The binder covered a stretch of the protein-arginine-phosphatase from Vallitalea that ran from an exposed, largely hydrophobic loop to a helix bearing aromatic and basic side chains. The design, an 87-residue minibinder, met this surface mainly with its third and fourth helices. Nothing here was made or assayed: all structures and effects on binding are predictions.

Target sequence: MKKIIFVCTGNTCRSPMAEALAYKSFIDNNIDIKVMSRGILVTFPSPASEYVVEVVEKDYPEIVKHTATIFTEDEVDDGTLVLTMTDRHKDYLHMKYPRIKKHVITLKEYLGDIGDITDPYGNSKDVYVKCAEDINLLISKLVFKIKDMEELS

Starting binder, the first lead: QDIFDEIEEIMARLMFGDPSDREEAREAIDKLKDLAEKMRNEEAKRFFRELLRQAEEFLSFFDDDDDPDFLREVMQELARQMRRILQ

## Mutant 1: position 54

Changing the binder's Gln54 to Leu made predicted binding stronger. In helix 3, the glutamine had rested against target Leu41 and hydrogen-bonded to the backbone of Val42. Leucine gave up both contacts and reached target Ile70, suggesting that a hydrophobic partner for Ile70 was worth more than the polar bond. This mutant became the current lead.

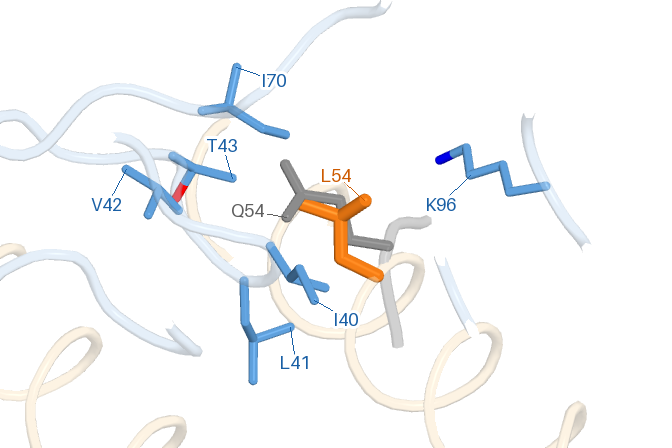
Gln54 to Leu near target Leu41, Val42 and Ile70, with the old side chain in gray, the new one in orange and target residues in blue. Only one of the repeated predictions is pictured each time, with dashes for its possible hydrogen bonds; the text follows the consensus of the predictions, so the two can differ.

## Mutant 2: positions 47, 57, 58 and 73

Phe47 to Met, Glu57 to Ala, Phe58 to Met and Glu73 to Arg together scored far below the current lead. Ala57 lost glutamate's salt bridge to target Lys96 and hydrogen bond to Tyr92. Arg73 paired with target Asp119 but gave up bonds to Arg14 and Thr9. Met47 lost target Thr43, while Met58 kept Ile40 and Tyr92 and added Leu41. The lost polar bonds were a plausible cause, though no single edit could be blamed.

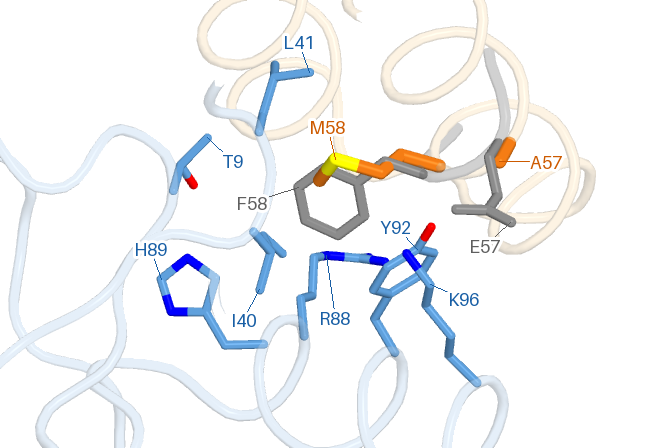
Phe58 to Met and Glu57 to Ala, with target Ile40, Leu41, Tyr92 and Lys96.

## Mutant 3: position 61

Phe61 to Tyr left predicted binding about the same. Both rings lay against target Tyr92, Met95 and Lys96, and the added hydroxyl found no new partner. Phenylalanine stayed.

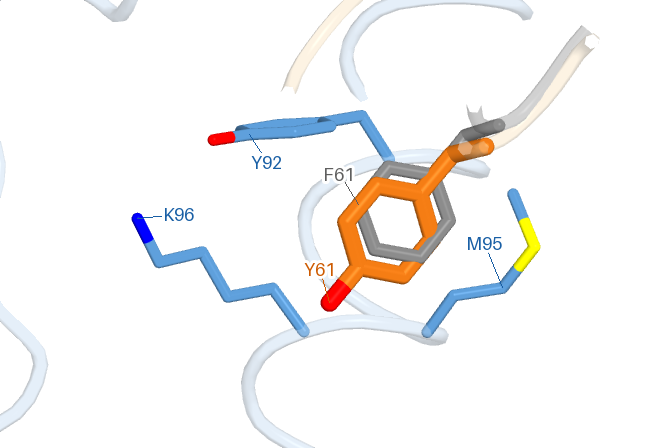
Phe61 to Tyr beside target Tyr92, Met95 and Lys96.

## Mutant 4: position 61

With Phe61 to Ala, the binder scored above the current lead. Alanine still touched target Tyr92 and Met95, though no longer Lys96. The contacts did not explain the gain; perhaps a small side chain let helix 3 settle more comfortably than either ring had. The edit was carried forward.

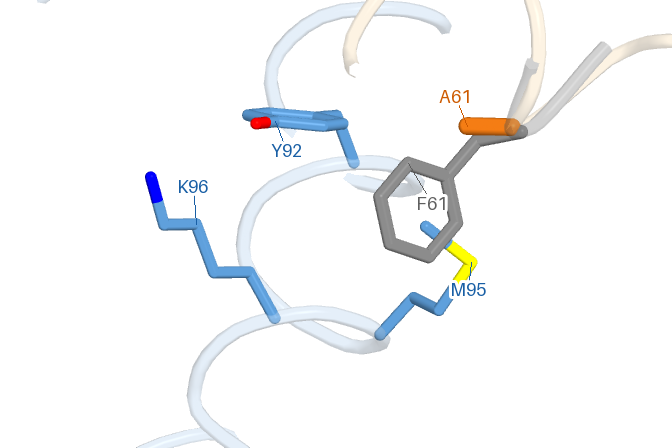
Phe61 to Ala beside target Tyr92, Met95 and Lys96.

## Mutant 5: position 41

Changing binder Asn41 to Asp made no real difference to predicted binding. This loop position had no lasting contact with the target in either form, so the new charge had no evident partner. The edit was dropped.

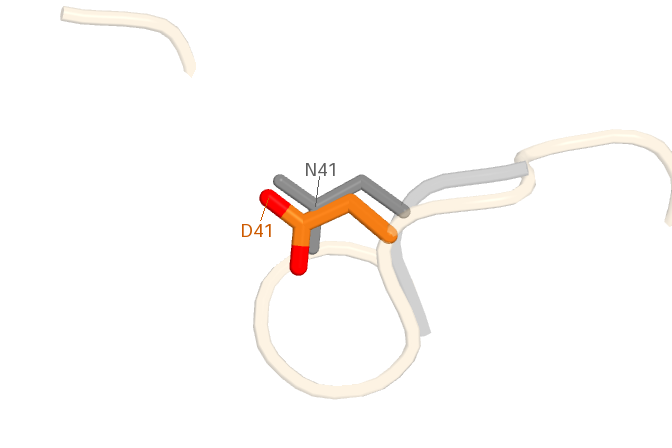
Asn41 to Asp, with no target residue near enough to draw.

## Mutant 6: position 67

Predicted binding was far weaker after Asp67 to Tyr. The aspartate, in the loop before helix 4, had formed a salt bridge with target Arg88. Tyrosine lay against that arginine and hydrogen-bonded to it, but carried no charge, and binder Asp65 lost its own bridge to Arg88 as well. The arginine appeared to need an acidic partner.

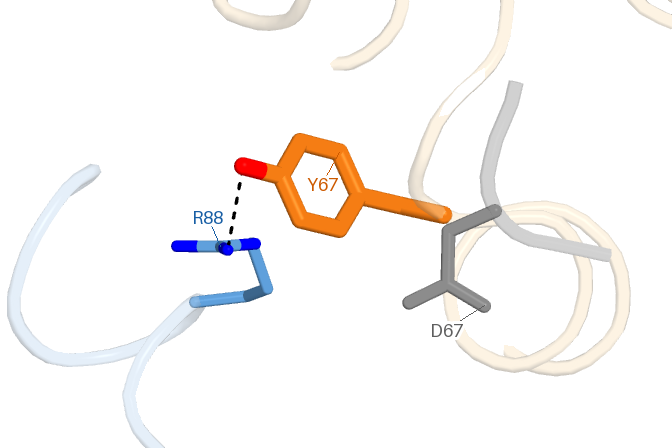
Asp67 to Tyr next to target Arg88.

## Mutant 7: position 17

Gly17 to Asn scored level with the current lead. Neither residue engaged the target steadily from this binder loop, and glycine was retained.

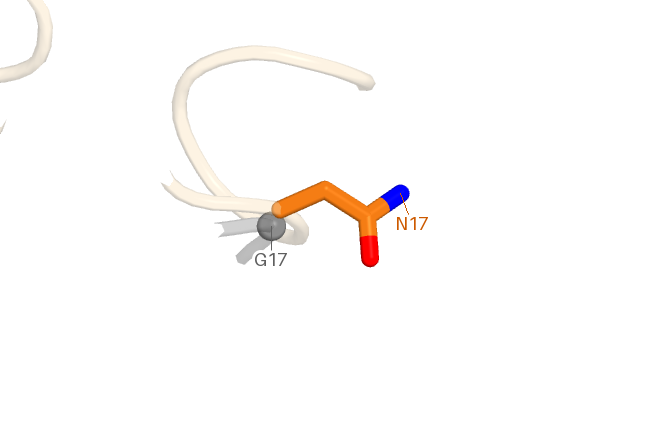
Gly17 to Asn, with no target residue within drawing range.

## Mutant 8: position 47

On its own, Phe47 to Met left predicted binding essentially unchanged. Methionine kept the contact with target Phe44 and lost the one with Thr43. The edit was not kept, but its mildness suggested that the trouble in mutant 2 lay among the other edits.

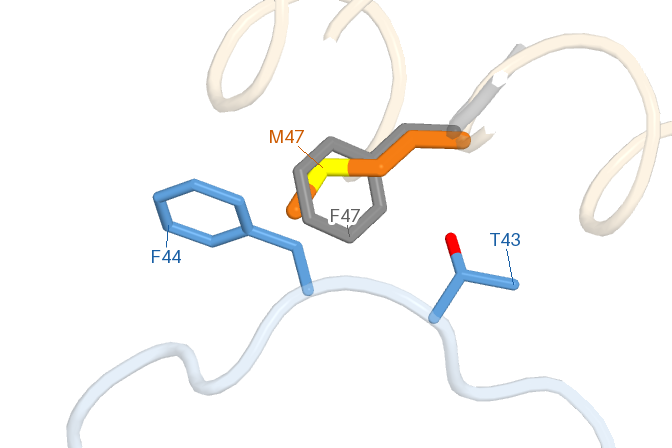
Phe47 to Met near target Thr43 and Phe44.

## Mutant 9: positions 47, 48, 50 and 83

Combining Phe47 to Leu, Phe48 to Ser, Glu50 to Lys and Arg83 to Leu gave stronger predicted binding. Leu47 left target Phe44 but stayed against Thr43, to which its backbone now made a hydrogen bond. Lys50 touched Thr43 as glutamate had, and binder positions 48 and 83 remained out of steady contact. Binder Gln81 also gained a hydrogen bond to the backbone of target Phe44. A closer fit to this loop may have helped, but the credit could not be divided. All four edits entered the current lead.

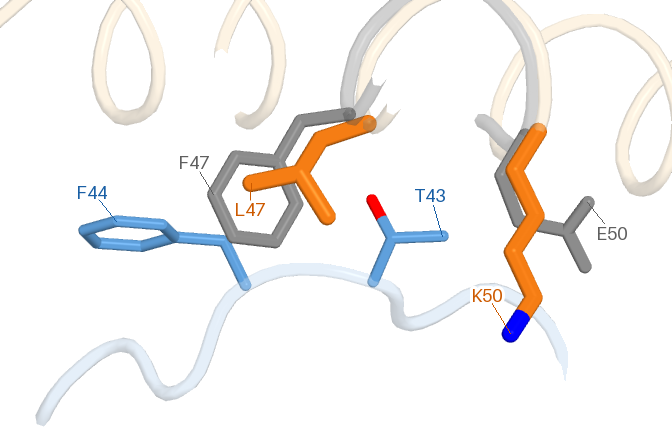
Phe47 to Leu and Glu50 to Lys beside target Thr43 and Phe44.

## Mutant 10: position 84

Arg84 to Lys scored about even with the current lead. Near the end of helix 4, lysine preserved the charge and the contact with target Phe44, and losing Ser46 seemed to cost little. Arginine stayed.

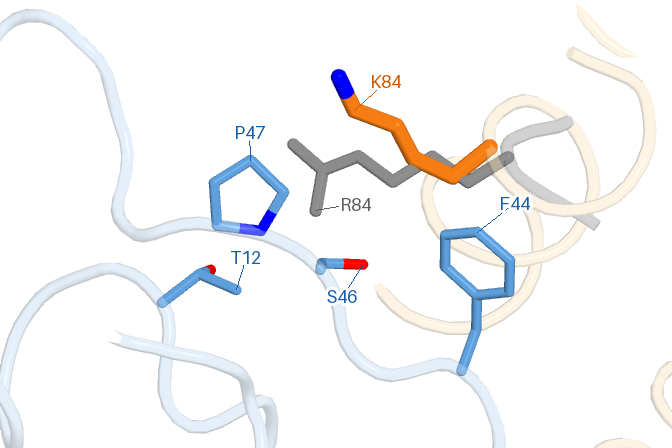
Arg84 to Lys near target Phe44 and Ser46.

## Mutant 11: position 11

Predicted binding hardly moved with Met11 to Phe. Methionine in helix 1 had only grazed target Tyr121, whereas the ring made fuller contact. That extra packing brought no evident benefit and was not adopted.

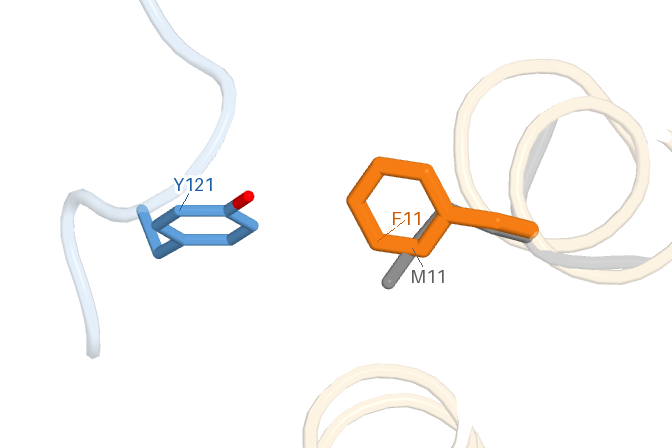
Met11 to Phe beside target Tyr121.

## Mutant 12: position 47

Leu47 to Asn weakened predicted binding. The backbone hydrogen bond to target Thr43 survived, but the side-chain packing went, as did the bond from binder Gln81 to target Phe44. Since phenylalanine, methionine and leucine had all been tolerated, the position seemed to favor a hydrophobic side chain.

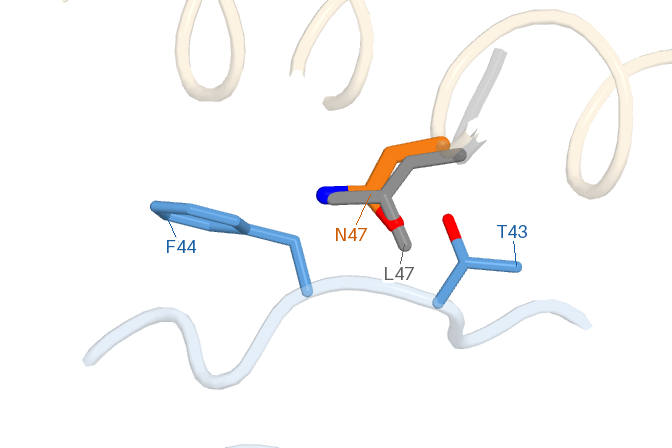
Leu47 to Asn near target Thr43 and Phe44.

## Mutant 13: position 73

The Glu73 to Leu mutant scored below the current lead. From helix 4, glutamate had formed a salt bridge with target Arg14 and hydrogen bonds with Thr9 and His89, despite sitting near the like-charged Asp119. Leucine made none of these bonds and only brushed Asp119. The polar network apparently outweighed any repulsion.

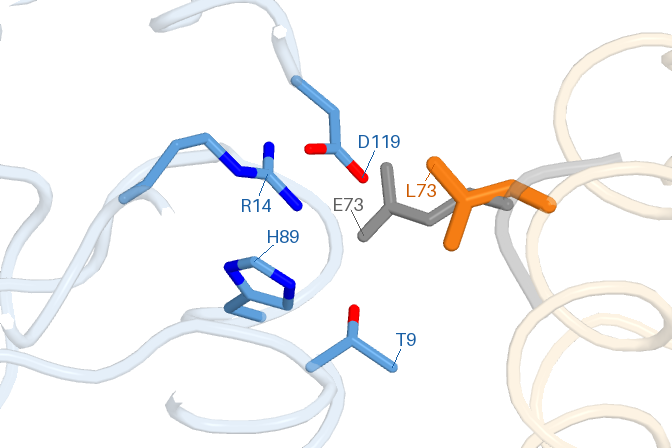
Glu73 to Leu among target Thr9, Arg14, His89 and Asp119.

## Mutant 14: position 85

Trimming Ile85 to Val made predicted binding weaker. Valine still met target Phe44, but binder Gln81 again lost its bond to that residue's backbone. Isoleucine's extra carbon may have helped seat the end of helix 4 against the loop.

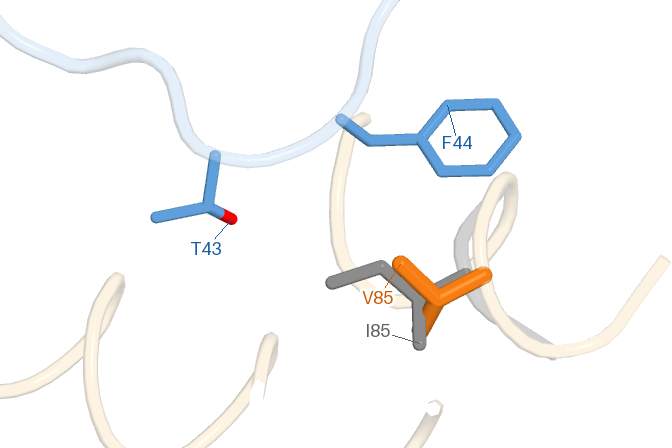
Ile85 to Val near target Thr43 and Phe44.

## Mutant 15: position 78

Leu78 to Lys scored far below the current lead. The leucine had made no sustained contact with the target, yet the mutant could not be placed on the target reliably. Leu78 probably faced the binder's core, where a charge would disturb the packing that supported helix 4.

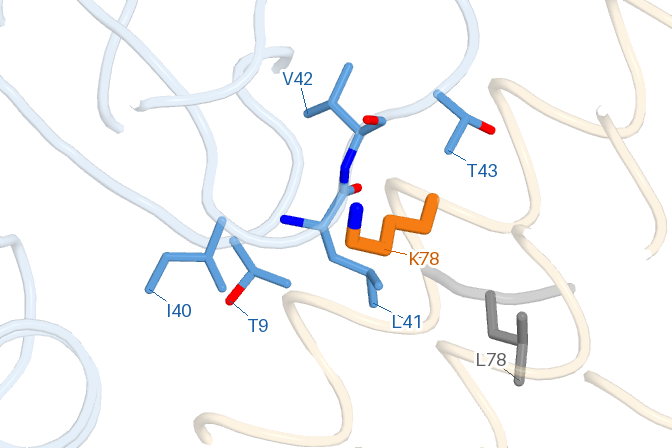
Leu78 to Lys, overlaid on the earlier design's pose, with target Thr9, Ile40 and Leu41.

## Mutant 16: position 84

After Arg84 to Gln, predicted binding was much as before. Glutamine stayed against target Phe44 and hydrogen-bonded to Ser46, so a positive charge seemed unnecessary here. The current lead kept its arginine.

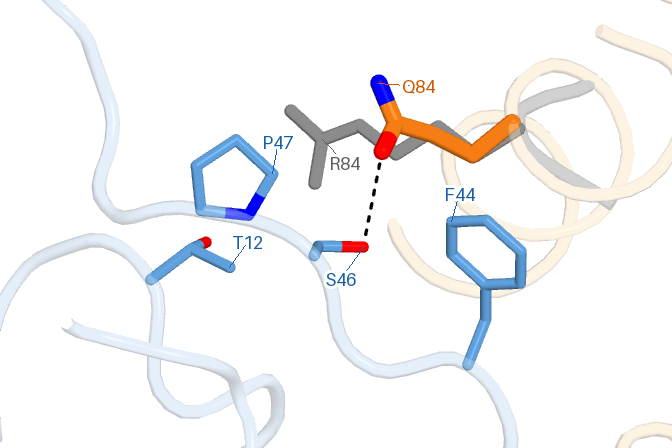
Arg84 to Gln near target Phe44 and Ser46.

## Mutant 17: positions 15, 55, 73 and 85

Met15 to Thr, Ala55 to Met, Glu73 to Trp and Ile85 to Val together made predicted binding far weaker. In the current lead, Met15 had touched target Tyr121 and Gly122, Ala55 had touched Leu41, Glu73 had held its polar network, and Ile85 had met Phe44. The mutant's placement was too uncertain to read new contacts. Replacing Glu73 and shortening Ile85 had each hurt before and probably contributed; the other two edits were never isolated.

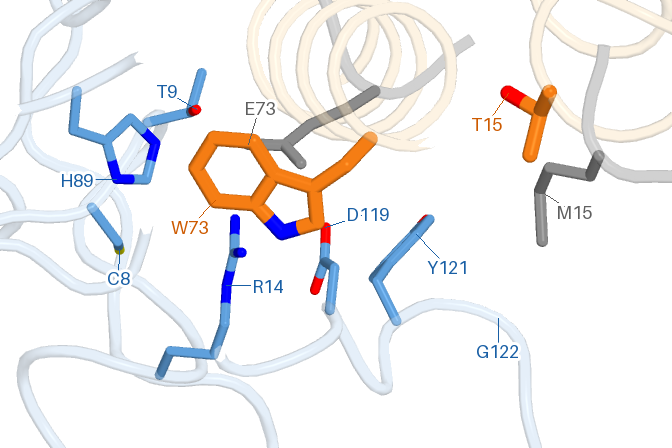
Glu73 to Trp and Met15 to Thr, overlaid on the earlier design's pose, with target Thr9, Arg14, His89, Tyr121 and Gly122.

## The resulting design

Mutant 9 was the best overall, scoring far above the start with a confidently predicted interface. It carried Gln54 to Leu, Phe61 to Ala, Phe47 to Leu, Phe48 to Ser, Glu50 to Lys and Arg83 to Leu.

Final sequence: QDIFDEIEEIMARLMFGDPSDREEAREAIDKLKDLAEKMRNEEAKRLSRKLLRLAEEFLSAFDDDDDPDFLREVMQELARQMLRILQ

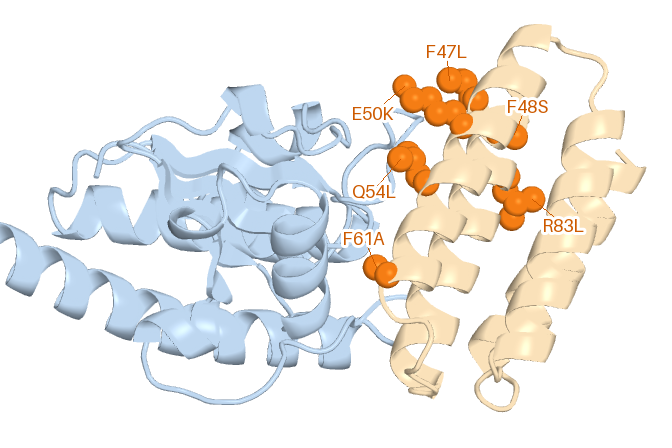
The final complex, with the target in pale blue, the binder in pale orange and side chains that differ from the start as orange spheres.

## What the predictions favored

The predictions favored hydrophobic cover for the target's Ile40 to Phe44 loop and nearby Ile70, notably from binder Leu47, Leu54 and Ile85. Binder Leu51, Ala55 and Phe58 added packing, and Gln81 hydrogen-bonded to the loop's backbone, though none was tested alone. Against target Tyr92 and Met95, alanine at binder position 61 was preferred to an aromatic ring, with Phe62 packing alongside.

The target's basic residues were best met by acids: binder Asp67 for Arg88, Glu73 for Arg14 and its polar neighbors, and, less certainly, Glu57 for Lys96. Binder positions 11, 17, 41 and 84 tolerated the substitutions tried. The changes to avoid were removing the acid at 67 or 73, putting a small polar residue at 47, shortening Ile85 and introducing a charge at the probably buried Leu78.